# Fitting a nanobody to the strands of a DUF559 protein

The surface this nanobody covers is mostly β-strand, with a bit of helix and a loop alongside. It mixes greasy leucines and valines with positively charged arginines and a lysine, and it offers exposed backbone for hydrogen bonding. It belongs to a DUF559 domain-containing protein from Agreia sp. Leaf210.

Target sequence: MSFFAAFQEQLGDLRNGARVLVKKRGQLRSMSLDILGTSHGQRFAIEYDGEYYHRGKTDHDLAKTAALLDAGYAVVRIREKPLPAVALSHPHLRQIDFGYPRTQKDSGIKAMLAPVVEEATEWLEKLN

Starting nanobody: EVQLVESGGGLVEAGGSLRLSCVASGLTSSIVVMAWFRQVPGQEREFVSHIIWEDGTTYYADSVKGRFTISRDNAKNAMYLQMNELKPDDTAVYYCAADKVYLLDTPGPQFYKFWGQGTQVTVSS

Predicted starting complex, target first:
């Protein structure tokens, strides 16, 4: 069970790993979005930030988030502990801490993801 | 903050040609993609063509490929659609659309934020 599968179950009609172009400081930049969708006309991205690959990359994470927010997307970042929150406050940004326990059954994994998925989903729906 | 105005629609006989224009104004410097969609009453908006504003890269729906050409004039902040070999099935309201984000694979209308009011194209037999 992955975050994409859990979100797809709740929100439906999502895209996994979508590639996009945006302008940053007048230049086209390519980036990947883990989860892309819409909710009541609001475009959104949900990013899962694994601690190993995002360790020490908070400036890069901030720049990506700022570009999406500037383009009118809502952004949810799910930050694996102990990653610090991205240093940005915005009404269309929600950051959620998360940590995997070491041992899980499949049913245990779904239950572990559910609180994060529910928080993100409820927040996205309230933006309308 | 971005306004789009289409023009150039009208009535034309099958096999004829029309050229649509879309002029963008306002905060246009952040636009990455502009597109044409079309709509027949009672149906969803259908993708026709798009252009990446910076480098001029184009993409066409299969139904119009080879007959329609999208182009841009950066100095005028204008996009054009040259429609040749028009068919009755091309009859629709044509919309100009734009966005600050270009999705590489599937540019559905739900991912475009800015829209014009539309211009009617009618192709008679």
């Amino acid at each position: 069970m992955s975050f994409f599968a859990a979100f797809q179950e709740q929100l439906g009609d999502l895209r996994n790993g979508a590639r996009v172009l945006v302008k940053k400081r007048g230049q086209l930049r390519s980036m990947s979005l883990d989860i892309l969708g819409t909710s009541h006309g609001q475009r959104f991205a949900i990013e899962y930030d694994g601690e190993y690959y995002h360790r020490g990359k908070t400036d890069h994470d901030l720049a990506k988030t700022a570009a999406l927010l500037d383009a009118g997307y809502a952004v949810v970042r799910i930050r694996e502990k102990p990653l610090p929150a991205v240093a940005l406050s915005h009404p269309h940004l929600r950051q959620i801490d998360f940590g995997y326990p070491r041992t899980q059954k499949d049913s245990g994994i779904k239950a572990m993801l559910a609180p994060v998925v529910e928080e993100a989903t409820e927040w996205l729906e309230k933006l309308n | 903050e971005v306004q789009l105005v289409e023009s150039g629609g009208g009535l034309v006989e099958a096999g004829g040609s029309l050229r649509l224009s879309c002029v963008a104004s306002g905060l246009t410097s952040s636009i990455v993609v502009m597109a044409w969609f079309r709509q027949v009453p009672g149906q969803e908006r259908e993708f026709v063509s798009h252009i990446i504003w910076e480098d001029g890269t184009t993409y066409y729906a299969d139904s119009v490929k080879g007959r329609f050409t999208i182009s841009r004039d950066n100095a005028k902040n204008a996009m054009y659609l040259q429609m040749n070999e028009l068919k009755p099935d091309d009859t629709a309201v044509y919309y100009c659309a734009a966005d600050k984000v270009y999705l590489l694979d599937t540019p559905g209308p739900q991912f475009y934020k800015f829209w014009g009011q539309g211009t009617q194209v009618t192709v008679s037999s």

Residues are numbered sequentially along each chain, without an antibody numbering scheme. The nanobody's CDR3 loop makes most of the contacts, helped by CDR1 and CDR2. Each candidate adds substitutions to the incumbent, the best design so far, and is compared with it. All structures and binding outcomes here are computational estimates, and none has been measured.

## 1. What does p.Leu103Ala + p.Asp105Glu + p.Phe111Tyr do to CDR3?

Prediction: Binding is about the same, and the incumbent stays.

Glu105 reaches the target's Arg15, which aspartate only grazed, making a salt bridge and a backbone hydrogen bond. However, Ala103 barely reaches the target's Leu36, and Tyr111 gains Gly37 but gives up Arg43. The binder's Lys113 now lies close to that like-charged arginine, and its Lys100 loses a hydrogen bond to the target's Asp70. Gains and losses may cancel.

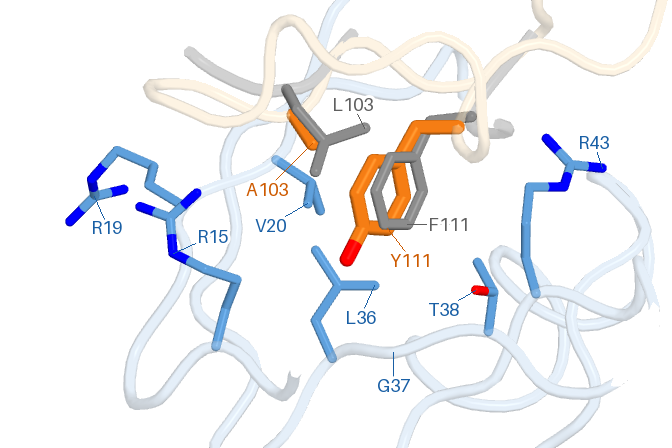
p.Phe111Tyr and p.Leu103Ala near the target's Leu36, Thr38 and Arg43, with old side chains gray, new ones orange and target residues blue. Here and below, any dashes link polar atoms that lie close in one sampled model; the text counts only contacts that most of the models share.

## 2. How does p.Val32Ser in CDR1 fare?

Prediction: This candidate binds far more weakly.

Val32 nestles against the target's Leu21, Val22, Lys23 and Leu28. With serine, no reliable complex emerges, so there are no new contacts to inspect. A small polar side chain is probably a poor cover for this largely hydrophobic patch.

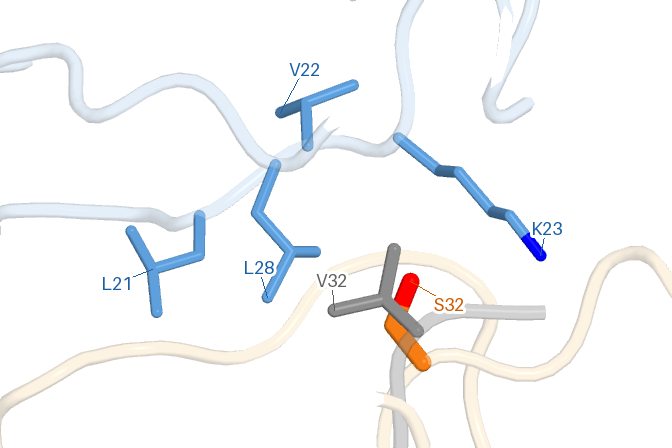
p.Val32Ser with the target's Leu21, Val22, Lys23 and Leu28.

## 3. What comes of p.Tyr102Trp + p.Asp105Thr + p.Gln110Met in CDR3?

Prediction: Much weaker binding, with no dependable placement on the target.

In the incumbent, Tyr102 pairs backbones with the target's Leu21 and rests against it, Asp105 brushes Arg15, and Gln110 leans on Thr38. A bulky tryptophan might disturb the backbone pairing, but no single substitution can be blamed.

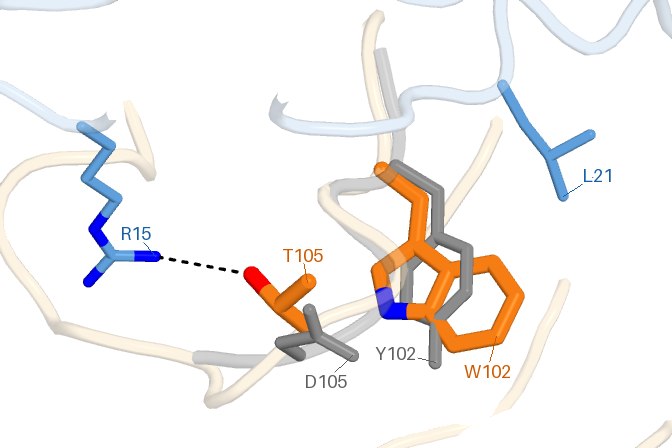
p.Tyr102Trp and p.Asp105Thr with the target's Arg15 and Leu21.

## 4. What happens with p.Asp99Ser in CDR3?

Prediction: The nanobody binds far more weakly.

Asp99 forms a salt bridge with the target's Arg43. Serine is shorter and uncharged, and the resulting complex cannot be modelled with confidence. The charge pair seems to be an anchor, though the aspartate could also help shape the loop.

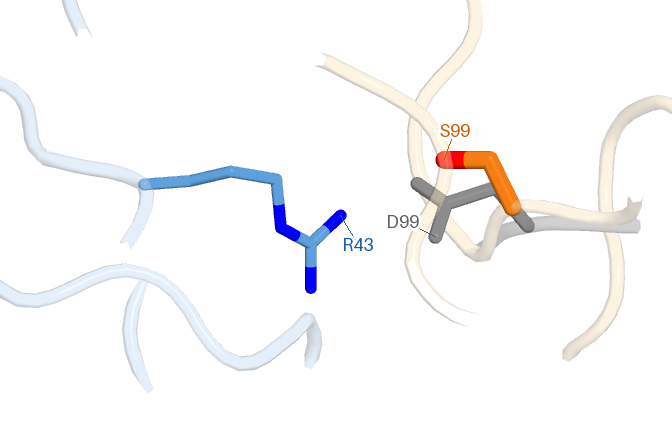
p.Asp99Ser with the target's Arg43.

## 5. How does p.Leu104Asp in CDR3 compare?

Prediction: It binds more weakly than the incumbent.

Leu104 hydrogen-bonds backbone to backbone with the target's Arg19 and lies across Arg19, Val20 and Leu21. Aspartate keeps the hydrogen bond, loses the packing and forms no salt bridge in return. Even beside an arginine, this position appears to need nonpolar surface.

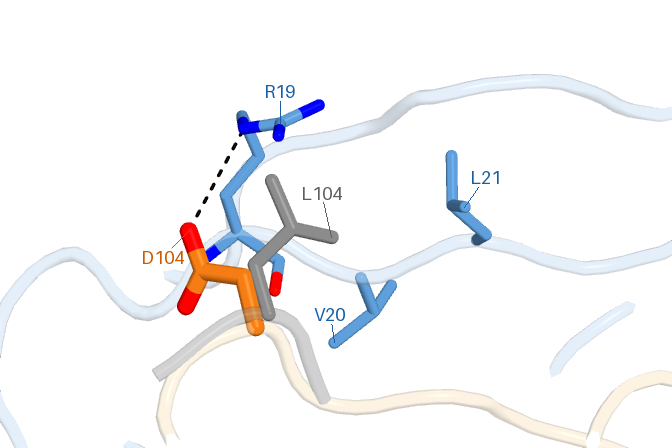
p.Leu104Asp with the target's Arg19, Val20 and Leu21.

## 6. What is the effect of p.Glu54Ser in CDR2?

Prediction: Binding is weaker.

Glu54 makes a salt bridge with the target's Lys23 and rests on Leu28. Serine has no such bridge and hardly reaches the leucine. Giving up both interactions with nothing to replace them is the likely cost.

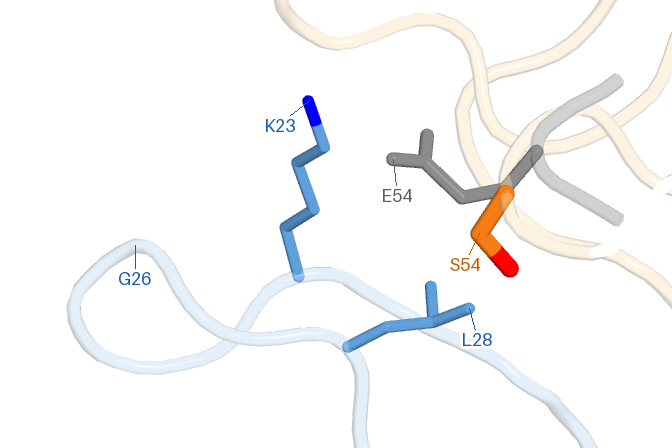
p.Glu54Ser with the target's Lys23, Gly26 and Leu28.

## 7. Where does p.Val101Tyr + p.Phe111Glu + p.Lys113Trp take CDR3?

Prediction: To far weaker binding, and no trustworthy pose.

Val101 fits against the target's Val20, Val22 and Tyr73, Phe111 covers Leu36, Thr38 and Arg43, and Lys113 just skims Arg43. Tyrosine may crowd the first site, and glutamate removes the ring from the second. Their separate effects, and that of Trp113, are unknown.

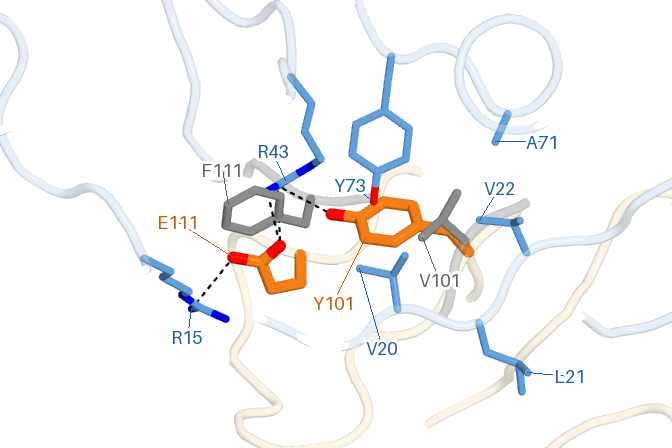
p.Val101Tyr and p.Phe111Glu with target residues including Val20, Val22, Arg43 and Tyr73.

## 8. What does p.Ser29Tyr in CDR1 change?

Prediction: Binding is essentially unchanged, so the incumbent stands.

Serine and tyrosine make the same backbone hydrogen bond with the target's Lys23, and the ring adds no packing. That may be why size matters little here. Elsewhere, the binder's Lys100 loses its hydrogen bond to the target's Asp70 without evident cost.

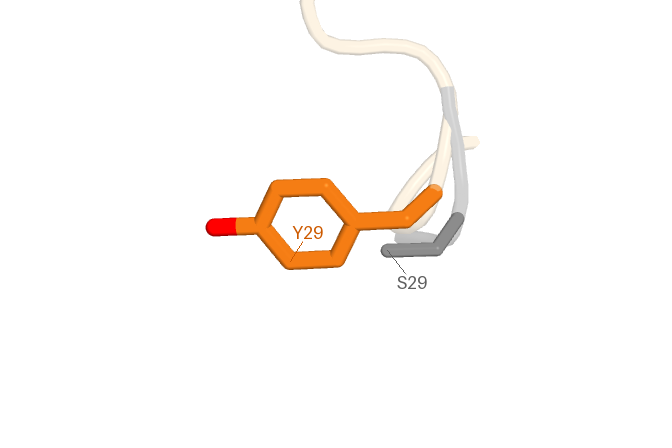
p.Ser29Tyr, with no target residue near enough to be drawn.

## 9. How does p.Ile52Arg + p.Gln110Arg + p.Phe111Gln fare across CDR2 and CDR3?

Prediction: The candidate binds much more weakly and has no convincing docked arrangement.

Ile52 sits at the fringe of the target's Leu21 and Leu28, while Gln110 and Phe111 meet the strand around Thr38. Adding arginines against an already positive surface could hurt, as could losing the aromatic ring. This combination cannot separate those explanations.

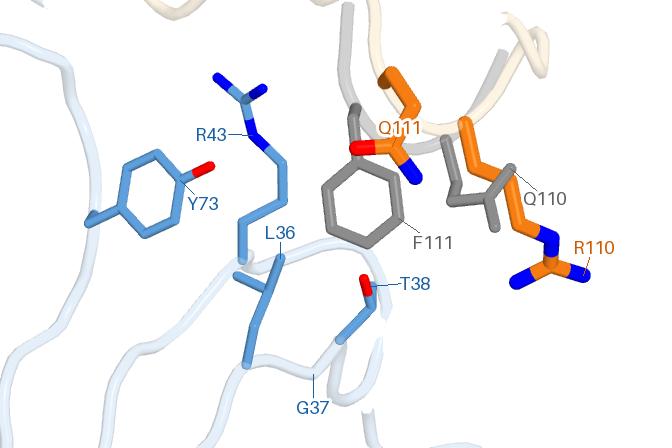
p.Phe111Gln and p.Gln110Arg with target residues including Leu36, Thr38 and Arg43.

## 10. What follows from p.Ser29Thr + p.Ser30Asp + p.Leu103Glu in CDR1 and CDR3?

Prediction: Far weaker binding, with the nanobody's position left uncertain.

Ser29 hydrogen-bonds to the target's Lys23, Ser30 only grazes it, and Leu103 contacts Leu36. Putting a charged glutamate against that greasy leucine is a plausible problem, although the CDR1 substitutions may contribute.

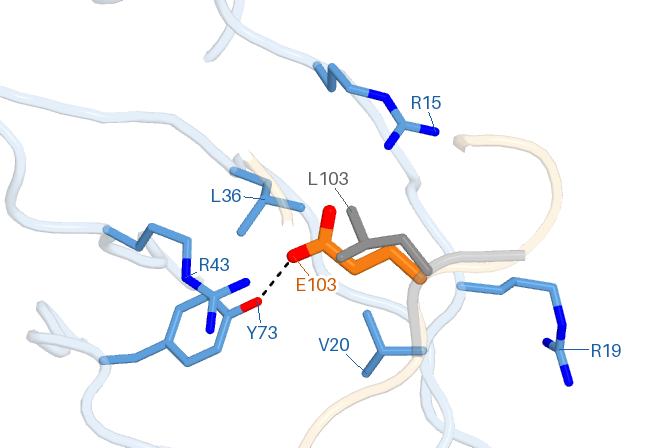
p.Leu103Glu with target residues including Val20 and Leu36.

## 11. What does p.Glu54Tyr do in CDR2?

Prediction: The nanobody binds more weakly.

Tyrosine keeps glutamate's contact with the target's Leu28 but cannot form the salt bridge to Lys23. It finds no additional partner, so the ring apparently does not make up for the lost charge pair.

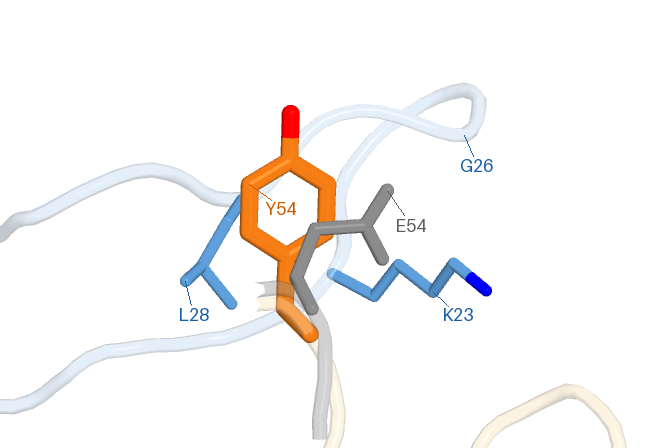
p.Glu54Tyr with the target's Lys23, Gly26 and Leu28.

## 12. What is the effect of p.Phe111Trp in CDR3?

Prediction: This candidate binds more tightly and becomes the incumbent.

Tryptophan preserves phenylalanine's packing on the target's Leu36, Thr38 and Arg43, along with the backbone hydrogen bond to Arg43. It also extends over Gly37. Glycine has no side chain, so it probably leaves a flat spot that suits a broader ring.

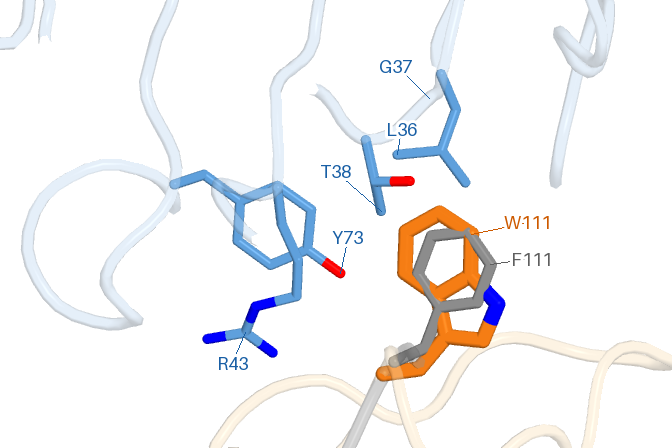
p.Phe111Trp with target residues including Leu36, Gly37, Thr38 and Arg43.

## 13. How does p.Thr106Asp in CDR3 compare?

Prediction: Binding is tighter, and Asp106 is carried forward alongside Trp111.

Threonine touches and hydrogen-bonds to the target's Arg15, whereas aspartate forms a salt bridge with it. Matching the arginine's charge seems to outweigh the packing lost elsewhere, between the binder's Glu54 and the target's Lys23, and between the binder's Leu103 and the target's Val20.

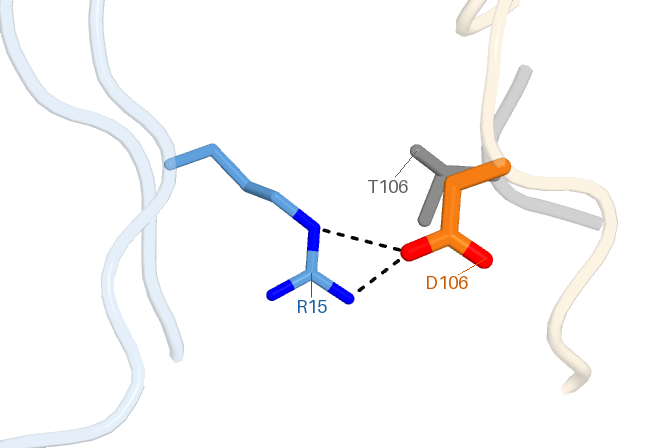
p.Thr106Asp with the target's Arg15.

## 14. What happens with p.Glu54Leu in CDR2?

Prediction: It binds about as tightly as the incumbent, which keeps Glu54.

Leucine gives up the salt bridge to the target's Lys23, but holds on to Leu28 and adds Gln27. The binder's Lys100 and Leu103 also gain packing on the target's Asp70 and Val20, respectively. These contacts may supply the compensation that serine and tyrosine lacked, though those were tried on an earlier incumbent.

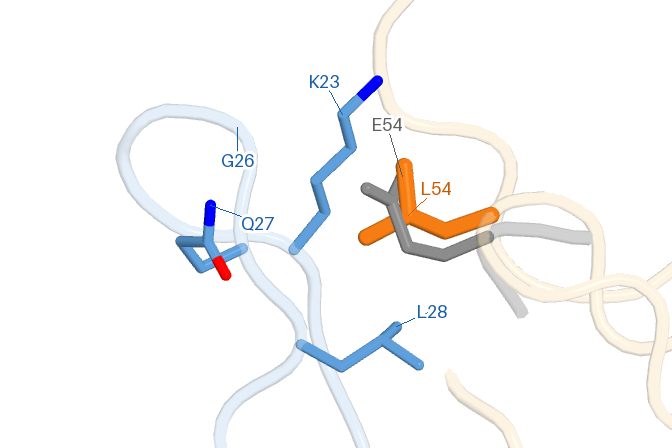
p.Glu54Leu with the target's Lys23, Gly26, Gln27 and Leu28.

## 15. What does p.Lys100Arg + p.Tyr102Leu + p.Leu103Val do to CDR3?

Prediction: The combination binds more tightly, and all three substitutions join the incumbent.

Arg100 stays against the target's Ala71 but loses lysine's salt bridge and hydrogen bond to Asp70. Leu102 retains the backbone pairing and packing with Leu21, and Val103 still meets Leu36. Elsewhere, the binder's Glu54 drops its bridge to the target's Lys23, and its Leu104 comes away from Val20. These contacts do not explain the gain, and no one substitution can take the credit.

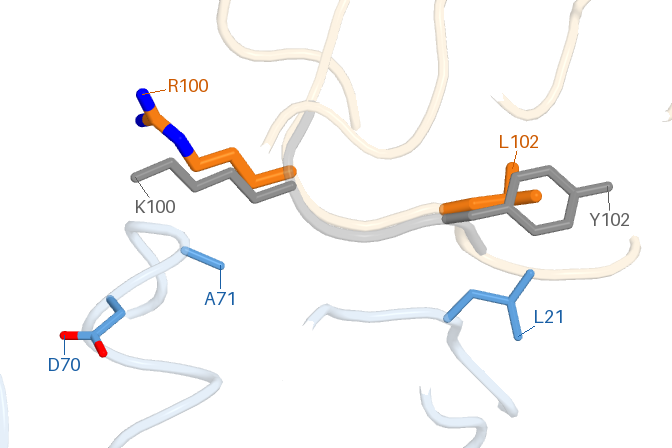
p.Lys100Arg and p.Tyr102Leu with the target's Leu21, Asp70 and Ala71.

## 16. What comes of p.Ser29Thr + p.Val103Ile + p.Trp111Tyr in CDR1 and CDR3?

Prediction: Binding is weaker, so the incumbent is kept.

Thr29 preserves the backbone hydrogen bond to the target's Lys23. Ile103 adds the target's Val20 to its Leu36 contact, and the binder's Leu104 regains Val20 too. Tyr111 keeps most of tryptophan's contacts but misses the target's Arg15, which the larger ring reaches in this incumbent. That loss may matter, but it is not isolated.

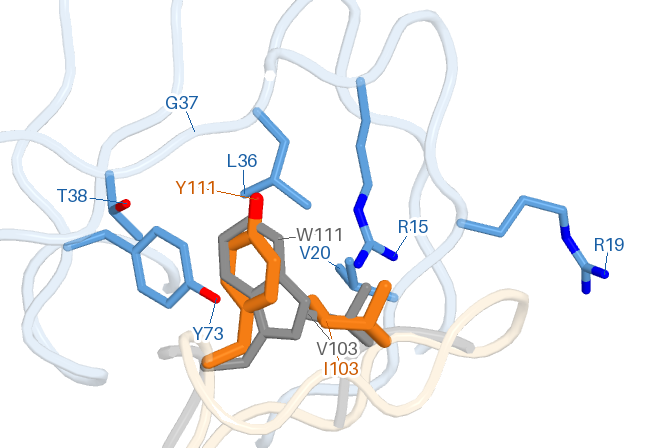
p.Trp111Tyr and p.Val103Ile with target residues including Arg15, Val20, Leu36 and Thr38.

## The best design

Candidate 15 is the overall best, carrying p.Lys100Arg + p.Tyr102Leu + p.Leu103Val + p.Thr106Asp + p.Phe111Trp, all in CDR3. It is predicted to bind far more tightly than the starting nanobody, with a confidently modelled interface.

Final sequence: EVQLVESGGGLVEAGGSLRLSCVASGLTSSIVVMAWFRQVPGQEREFVSHIIWEDGTTYYADSVKGRFTISRDNAKNAMYLQMNELKPDDTAVYYCAADRVLVLDDPGPQWYKFWGQGTQVTVSS

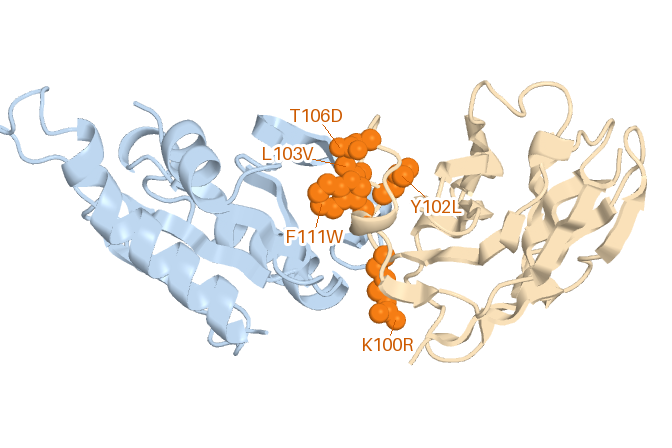
The whole final complex, with the target pale blue, the binder pale orange and side chains that differ from the start shown as orange spheres.

## What this target wants

The predictions favor a CDR3 that pairs its backbone with the target's Arg19 and Leu21, through binder positions 104 and 102, and covers the nearby strands with hydrophobic side chains. The binder's Val32 and Leu104 have the clearest support. Val101, Leu102 and Val103 complete the patch, although these positions were only varied in combinations. At binder position 111, tryptophan is favored, spreading across the target's Leu36, Gly37 and Thr38.

They also favor well-placed acids: the binder's Asp99 against the target's Arg43, and its Asp106 against Arg15. Binder position 29 accepts serine or tyrosine, while position 54 does about equally well with glutamate or leucine.

The substitutions to avoid, by these predictions, are serine at binder positions 32 and 99, aspartate at 104, and serine or tyrosine at 54. Glutamate at 103 and glutamate or glutamine at 111 are also suspect, though that evidence comes only from combined substitutions.